# Editing a nanobody against a DUF211 domain-containing protein

The target is a DUF211 domain-containing protein from an unclassified member of Candidatus Micrarchaeota, and its sequence may represent just one domain. The site lies mostly on β-strands and adjoining loops, where a hydrophobic patch is bordered by charged side chains.

Target sequence: MSMHRAWLRSSTYKKRYSMVKVKLLVLDVMKPIDPGTIELSKSLNELPDVHLVDITITEVERKVEAIKILIEGTDLNYEAIRKLLERHGASIHNVERVTTNKV

Starting nanobody: QVQLQESGGGLVQAGGSLRLSCAASGTIVSNNVMGWYRQAPGKEREFVATIFPAGVTSYADSVKGRFTISRDNAKNTVYLQMNSLKPEDTAVYYCAVYRFREGGRGVRPAYWGQGTQVTVSS

Predicted structure:
């Protein structure tokens, strides 16, 4: 009896949340010189639901690059993106822009 | 409020070693790109080393292989281990936190400590 109610509540909850998706992120990122922006862009594009990655180097201060990363997709996973950037030695310092939609 | 305090400088013979420390306020070290810079008399401040939150390090060519930047996040402290010191390494050493310029359009070292003097005798 209680398992049936818990199952229904869980199913309904997931359906409501899955209707809102992140489609665009614009990130302010600091990264080491290596890996370069081409390699990083390709790695980000390999993530699920990523369709376009645009990276601009805004400034290089010695061995630190400031970059702006635009990521477009259908259901972007911020935590997966953050972990990928961290694996490449980069860090996210600001989420400048986010776009969501209701499907 | 960011506060940085360098220590560990001193007089050392060429070929010797020193370890510099940079104590920071709060969780600055674990969450930020940190750097070491140095300034010799009459010269501009020059880059020495950086460490990223993920632990990736980078060095100026003049110190690569001799200096090691590291950190202790629990102590909110950055270190610079300096080996095989040369008279050319004589300078005031500064710790810094990197910050974005306004609007995310660039990056610069900011929030400097007071520095610690390193003197390498020949």
């Amino acid at each position: 009896m209680s398992m049936h109610r818990a199952w229904l509540r869980s199913s309904t909850y997931k359906k409501r949340y899955s209707m809102v998706k992140v489609k665009l992120l614009v990130l302010d990122v600091m990264k080491p010189i290596d890996p370069g922006t081409i390699e990083l862009s390709k790695s980000l594009n390999e993530l699920p639901d990523v369709h376009l990655v645009d990276i601009t180097i805004t400034e290089v201060e010695r061995k630190v690059e400031a970059i702006k990363i635009l990521i477009e997709g259908t259901d972007l996973n911020y935590e997966a993106i953050r972990k990928l950037l961290e694996r490449h030695g980069a860090s996210i310092h600001n989420v400048e822009r986010v776009t969501t939609n209701k499907v | 409020q960011v506060q940085l305090q360098e220590s560990g400088g001193g007089l050392v013979q060429a070929g010797g070693s020193l370890r510099l420390s940079c104590a920071a306020s709060g969780t600055i070290v674990s969450n930020n790109v940190m750097g070491w810079y140095r300034q010799a008399p009459g010269k501009e401040r020059e880059f020495v080393a950086t460490i990223f939150p993920a632990g990736v390090t980078s060095y100026a060519d003049s110190v690569k292989g001799r200096f090691t930047i590291s950190r202790d996040n629990a102590k909110n402290t950055v270190y610079l281990q300096m080996n095989s010191l040369k008279p050319e390494d004589t300078a005031v050493y500064y710790c810094a936190v990197y910050r974005f310029r306004e609007g995310g359009r660039g990056v610069r070292p900011a929030y400097w400590g007071q520095g610690t003097q390193v003197t390498v005798s020949s």

Residues are numbered sequentially along each chain. On the target, Met30, Pro32, Val64 and Ala66 form the patch, beside acidic Glu59 and Glu61 and basic Arg62 and Lys63. Every edit is in the nanobody, and each mutant is built from and compared with the working design, the best one so far. All structures and binding effects are computed estimates that await testing in the laboratory.

## The charged rim

The first mutant combines Ser58→Ala in CDR2 with Val107→Leu in CDR3. Ser58 rests against target Lys63, while Val107 covers target Met30, Val64 and Ala66 and makes a backbone hydrogen bond to Glu59. Computed binding is essentially unchanged, and neither edit is kept. Both new residues preserve these contacts, and Leu107 also lies against target Glu59 and Glu61, to no evident benefit.

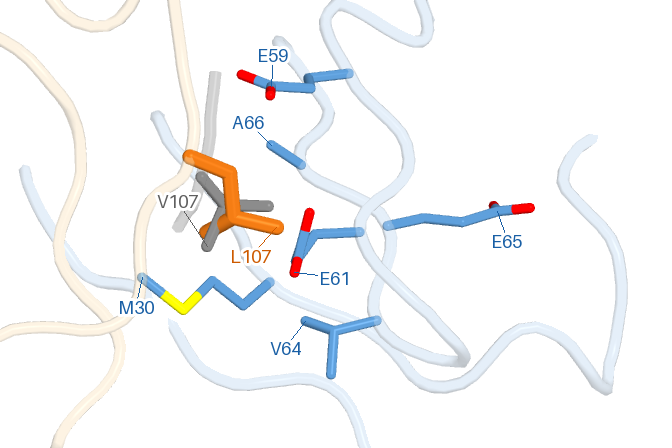
Val107→Leu near target Met30, Glu59, Glu61, Val64 and Ala66, with the old side chain gray, the new one orange and target residues blue. Throughout, dashed lines are the polar contacts of just the one model drawn; the text goes by what most predictions agree on, which may be fewer bonds.

Arg101→Tyr replaces a CDR3 residue that forms a salt bridge with target Glu59. Predicted affinity is higher, and this mutant becomes the working design. Tyr101 lies against Glu59 and hydrogen-bonds to it, suggesting that a neutral polar ring can serve this carboxylate in place of a positive charge.

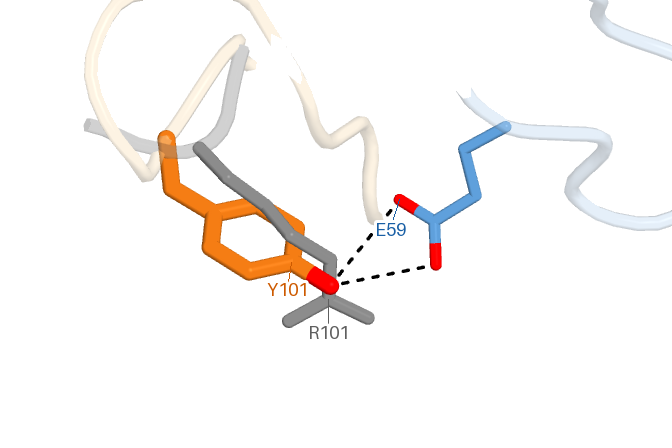
Arg101→Tyr beside target Glu59.

## The hydrophobic patch and its margins

Asn32→Arg in CDR1 is paired with Val56→Leu in CDR2. Asn32 only grazes target His93, and Val56 sits on target Pro32. Computed binding goes down sharply, and the mutant cannot be placed reliably on the target. Either larger side chain might crowd the interface, but their effects cannot be separated.

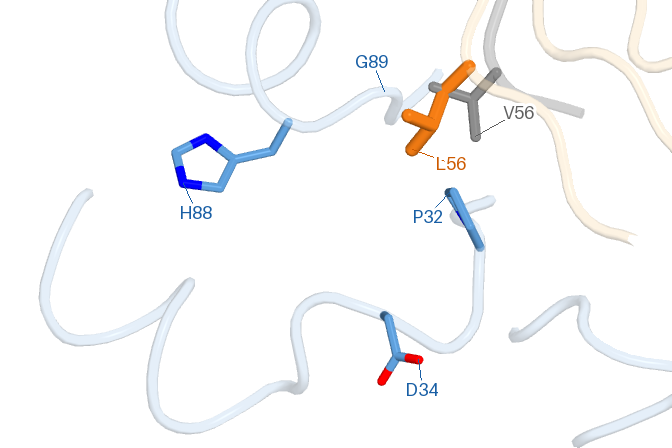
Val56→Leu near target Pro32, Asp34, His88 and Gly89.

Gly104→His and Arg105→Tyr alter neighbors in CDR3. Gly104 brushes target Asp28 and Thr58, and Arg105 has a backbone hydrogen bond to Thr58. The mutant is expected to be a much weaker binder. Its binding geometry is uncertain, though one possibility is that the loop needs a backbone shape that glycine adopts most easily.

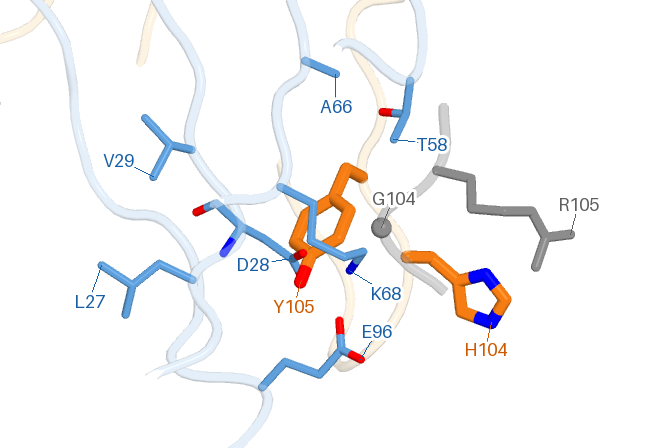
Gly104→His and Arg105→Tyr, overlaid on the working design's pose, near target Asp28, Thr58 and Lys68.

The next mutant carries Ser58→Asp, beside target Lys63, and Phe100→Trp in CDR3, where the phenyl ring spans target Asp28, Val29, Met30, Ala66 and His93. It scores far below the working design and has no dependable bound structure. The larger indole may fit poorly, although this pair alone cannot show which edit is responsible.

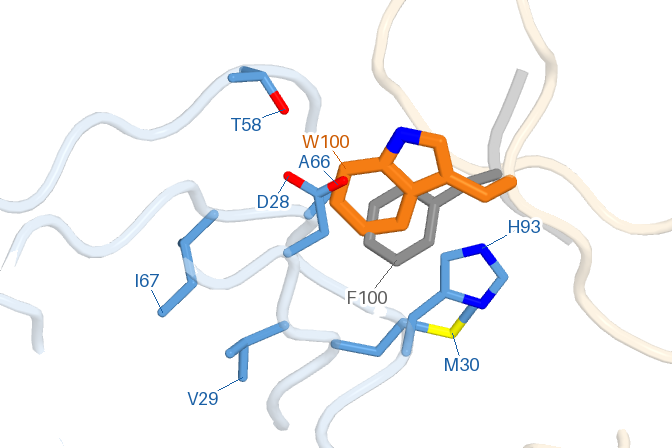
Phe100→Trp among target Asp28, Val29, Met30, Ala66 and His93.

Phe100→Trp then appears with Arg99→Val, at a CDR3 position in marginal contact with target Met30. Predicted affinity is far lower. Val99 has no persistent target contact, while Trp100 retains the phenylalanine's partners and adds a hydrogen bond to target His93, so the contacts do not explain the loss. Tryptophan is the common suspect in these two mutants, but neither isolates it.

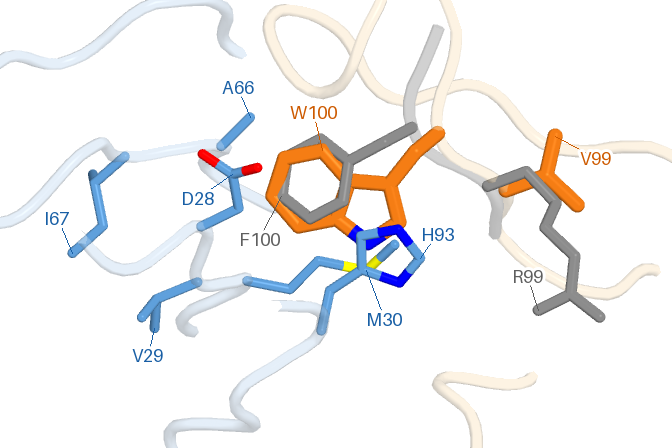
Phe100→Trp and Arg99→Val with target Asp28, Met30, Ala66 and His93.

Arg105→His changes only the CDR3 residue linked by a backbone hydrogen bond to target Thr58. Computed binding holds level, and the edit is not carried forward. His105 keeps that bond and leans on Thr58, while nanobody Arg108 gains salt bridges to target Glu59 and Glu61. Such exposed charge pairs may yield little because they compete with water.

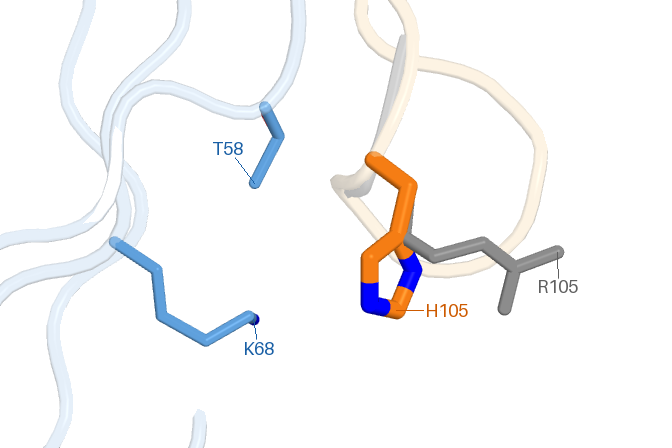
Arg105→His beside target Thr58 and Lys68.

## CDR2 and the surface around target Pro32 and Lys63

Val33→Phe in CDR1 accompanies Phe52→Glu in CDR2. Both original residues touch target Met30, and Phe52 also covers Lys31, Pro32 and Val64. The pair is predicted to diminish binding greatly, leaving no well-defined complex. Burying a carboxylate on a nonpolar surface is probably costly, and the added bulk at position 33 may also interfere.

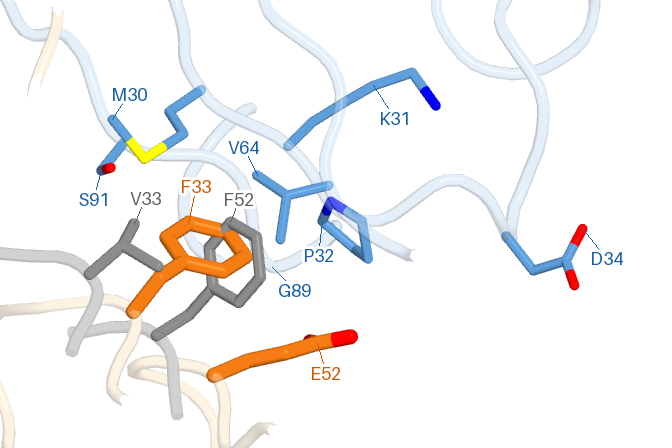
Val33→Phe and Phe52→Glu near target Met30, Lys31, Pro32 and Val64.

Ser58→Lys and Gly104→Lys replace the serine against target Lys63 and the glycine skimming target Asp28 and Thr58. This mutant scores well below the working design, a large loss, and its placement is unresolved. Repulsion between nanobody Lys58 and target Lys63 is plausible, as is a penalty for again removing Gly104.

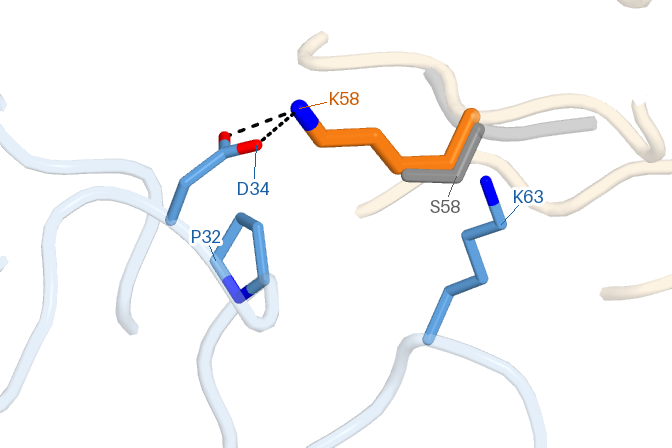
Ser58→Lys near target Pro32, Asp34 and Lys63.

Phe52→Gln, made alone, exchanges the ring on target Met30, Lys31, Pro32 and Val64 for an amide. Computed binding goes down steeply. Gln52 still reaches Lys31 and Pro32 but loses Met30 and Val64, which suggests that hydrophobic coverage from this position is central to the interface.

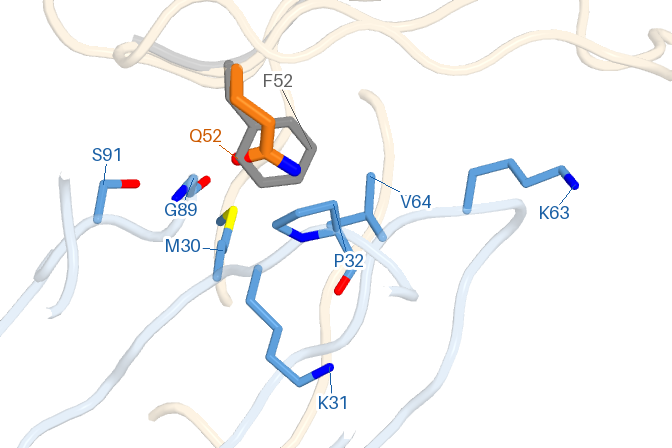
Phe52→Gln among target Met30, Lys31, Pro32 and Val64.

Phe52→Tyr adds a hydroxyl to the same ring, while Tyr98→Met replaces a CDR3 aromatic resting on target Met30 and Val64. Predicted affinity is much lower, and no trustworthy bound arrangement emerges. The hydroxyl may be hard to bury, or flexible methionine may cover the patch less well than a ring.

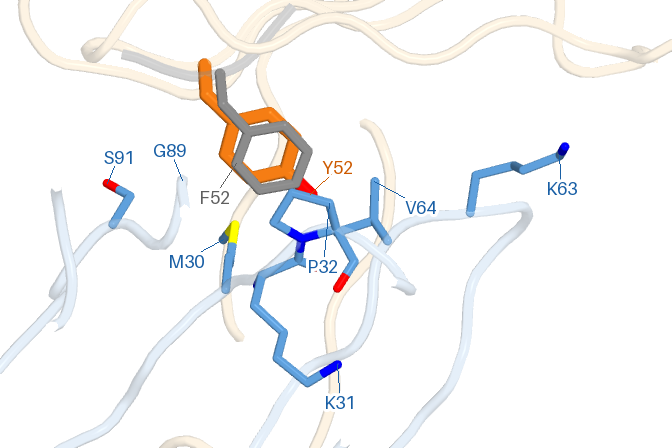
Phe52→Tyr near target Met30, Pro32, Val64 and Gly89.

Ser58→Asp returns, now with its CDR2 neighbor Tyr59→Trp. Ser58 contacts target Lys63, which Tyr59 scarcely reaches. Together the edits are predicted to boost binding, and both join Tyr101 in the working design. Asp58 forms a salt bridge with Lys63, Trp59 remains peripheral, and nanobody Phe52 slips off target Met30. Charge pairing is a likely contributor, although Trp59 may also help. The result further implicates Trp100 in the earlier Asp58 mutant.

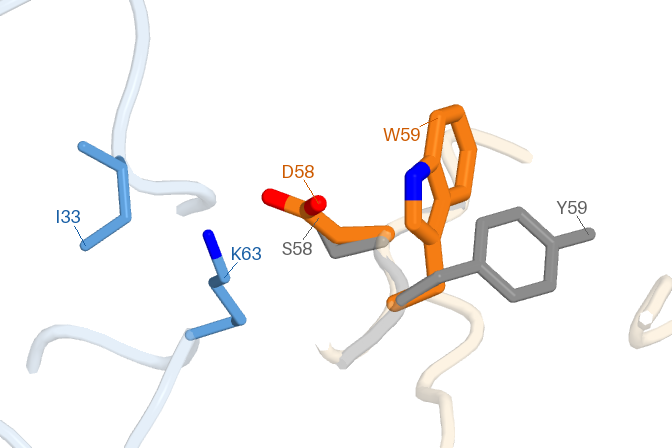
Ser58→Asp and Tyr59→Trp beside target Ile33 and Lys63.

## The patch and the strand carrying target Glu59

Phe52→Ala removes the ring now lying on target Lys31, Pro32 and Val64, and Pro109→Glu changes a CDR3 residue against target Glu61. A far weaker binder is expected, with no settled orientation on the target. Alanine probably leaves a gap, while Glu109 could both loosen the loop and repel Glu61.

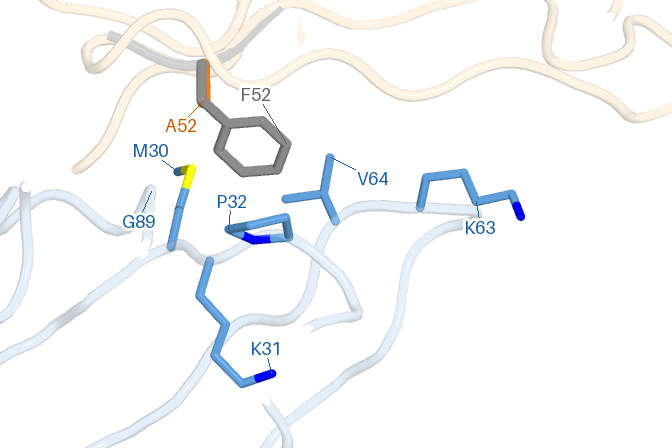
Phe52→Ala, overlaid on the working design's pose, near target Lys31, Pro32 and Val64.

Asn31→Gly in CDR1 comes with Tyr101→Gln. Asn31 lightly touches target His93, whereas Tyr101 lies against target Glu59 and hydrogen-bonds to it. Computed binding goes down by a wide margin. Gly31 makes no lasting contact and Gln101 hardly meets Glu59. Losing that interaction is a likely cause, though glycine may also make CDR1 too mobile.

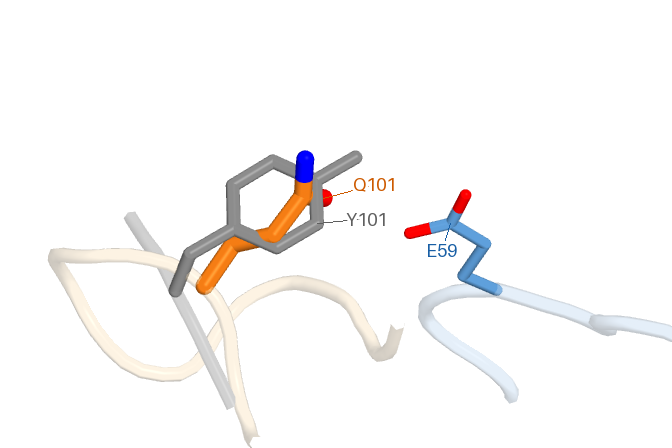
Tyr101→Gln beside target Glu59.

Asp58→Gln and Tyr101→His change the partners of target Lys63 and Glu59, respectively. Predicted affinity is lower. Gln58 trades the salt bridge for hydrogen bonds to the target backbone at Ile33 and Lys63 and added contact with Pro32, while His101 has no stable hold on the target. The new contacts apparently fail to make up for those surrendered.

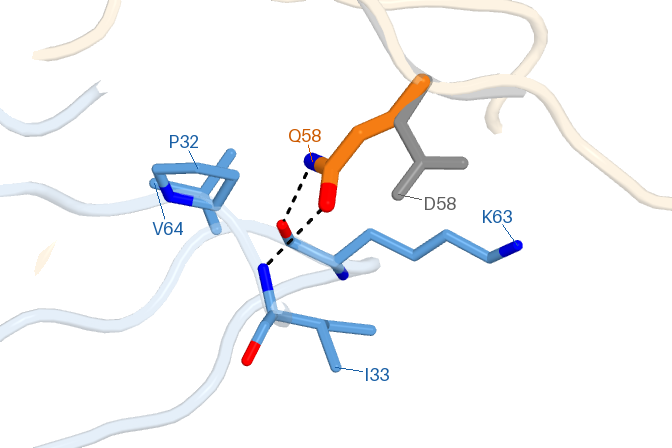
Asp58→Gln near target Pro32, Ile33, Lys63 and Val64.

Phe52→Tyr, over target Lys31, Pro32 and Val64, is next combined with Ala54→Leu, where CDR2 meets target Gly89. The mutant scores far below the working design, and its position on the target is uncertain. Leucine may be too large for this close approach, although the hydroxyl is also suspect because both Tyr52 mutants fare badly.

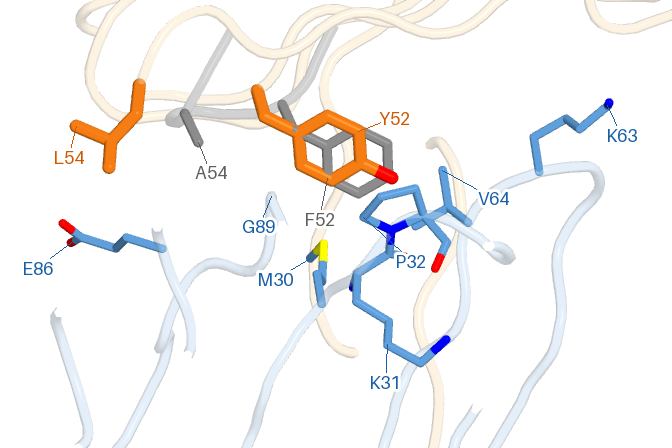
Phe52→Tyr and Ala54→Leu near target Pro32, Val64, Glu86 and Gly89.

Val33→Ile adds a single carbon to the CDR1 residue that now touches target Met30 and Val64. The edit is predicted to diminish binding severely, and no reliable complex results. Together with the Phe33 mutant, this suggests a tight space with little room beyond valine.

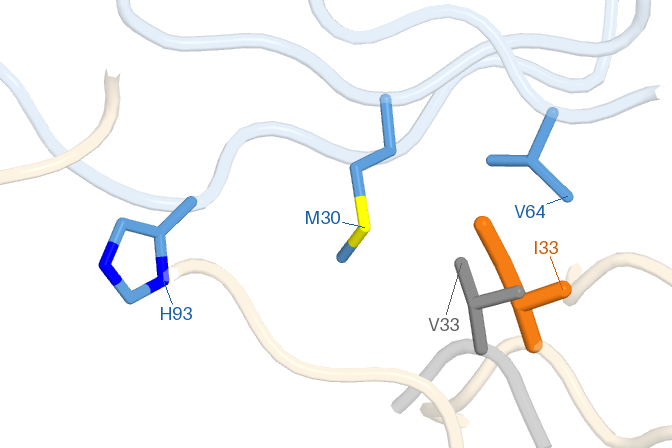
Val33→Ile near target Met30, Val64 and His93.

Phe100→Ile and Pro109→Asn replace the CDR3 ring on target Asp28, Val29, Met30, Ala66 and His93 and the proline against target Glu61. Computed binding goes down greatly, with the binding mode left in doubt. A branched side chain may not reproduce the ring's flat surface, and losing proline may relax the loop.

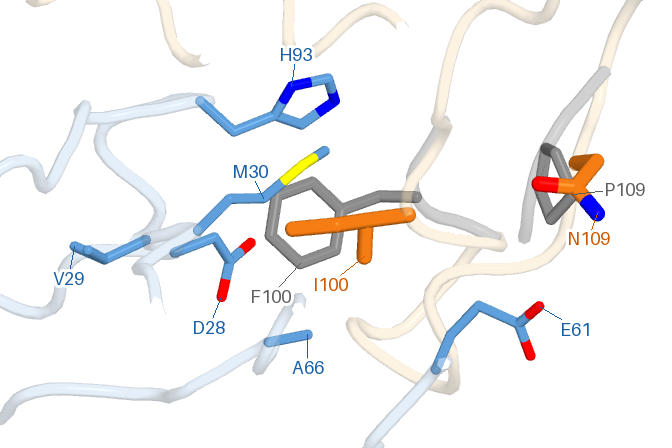
Phe100→Ile and Pro109→Asn with target Asp28, Met30, Glu61, Ala66 and His93.

Tyr101→Arg restores the starting residue where tyrosine hydrogen-bonds to target Glu59, and Arg105→Trp replaces the residue with a backbone hydrogen bond to target Thr58. The mutant is expected to be a stronger binder, and both edits are kept. Arg101 regains its salt bridge, and Trp105 lies across target Thr58 and Lys68. Nanobody Gly103 and Gly106 gain backbone hydrogen bonds to Lys68 and Thr58, respectively, and nanobody Thr50 meets target Val64, although Asp58 loses its salt bridge to target Lys63. Because arginine earlier scores below tyrosine at position 101, Trp105 seating the loop is the likelier source of the gain, but it is not tested alone.

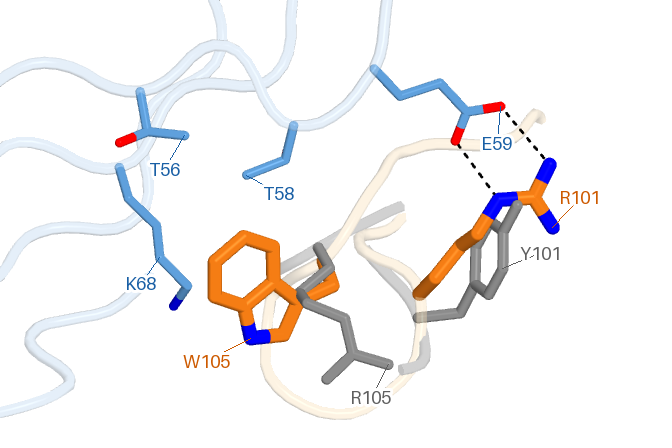
Arg105→Trp and Tyr101→Arg near target Thr56, Thr58, Glu59 and Lys68.

## The whole interface

This last mutant is the best design overall. It differs from the start by Ser58→Asp, Tyr59→Trp and Arg105→Trp, its predicted affinity is far higher, and its interface is modelled with confidence.

Final nanobody: QVQLQESGGGLVQAGGSLRLSCAASGTIVSNNVMGWYRQAPGKEREFVATIFPAGVTDWADSVKGRFTISRDNAKNTVYLQMNSLKPEDTAVYYCAVYRFREGGWGVRPAYWGQGTQVTVSS

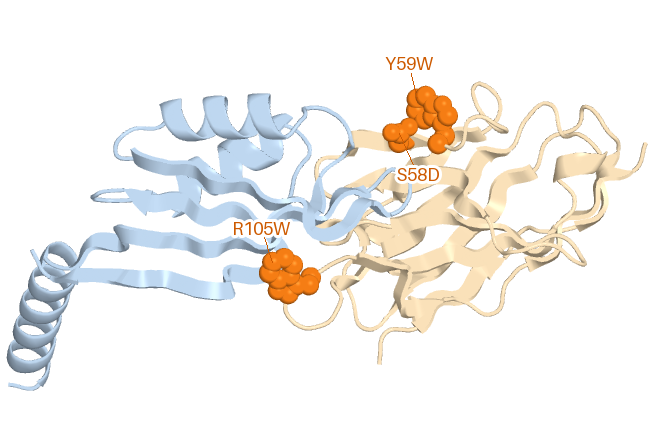
The final complex, with the target pale blue, the nanobody pale orange and side chains that differ from the start as orange spheres.

The predictions favor a closely fitted hydrophobic center, with nanobody Val33, Phe52, Tyr98, Phe100 and Val107 covering target Met30, Pro32, Val64 and Ala66. Single edits support a compact side chain at position 33 and a nonpolar ring at 52. The case for aromatics at 98 and 100 rests on paired edits, and position 107 appears to tolerate leucine.

The predicted gains come at the rim. There the favored nanobody has tyrosine or arginine at 101 to engage target Glu59, aspartate at 58 with tryptophan at 59 near target Lys63, and tryptophan at 105, in the company of Arg101, over target Thr58 and Lys68. The predictions argue against enlarging Val33 or making Phe52 polar. Less certainly, they disfavor shrinking Phe52, resizing Phe100, adding bulk at 32, 54 or 56, placing a positive charge at 58, using shorter polar residues at 101, and replacing Gly104 or Pro109.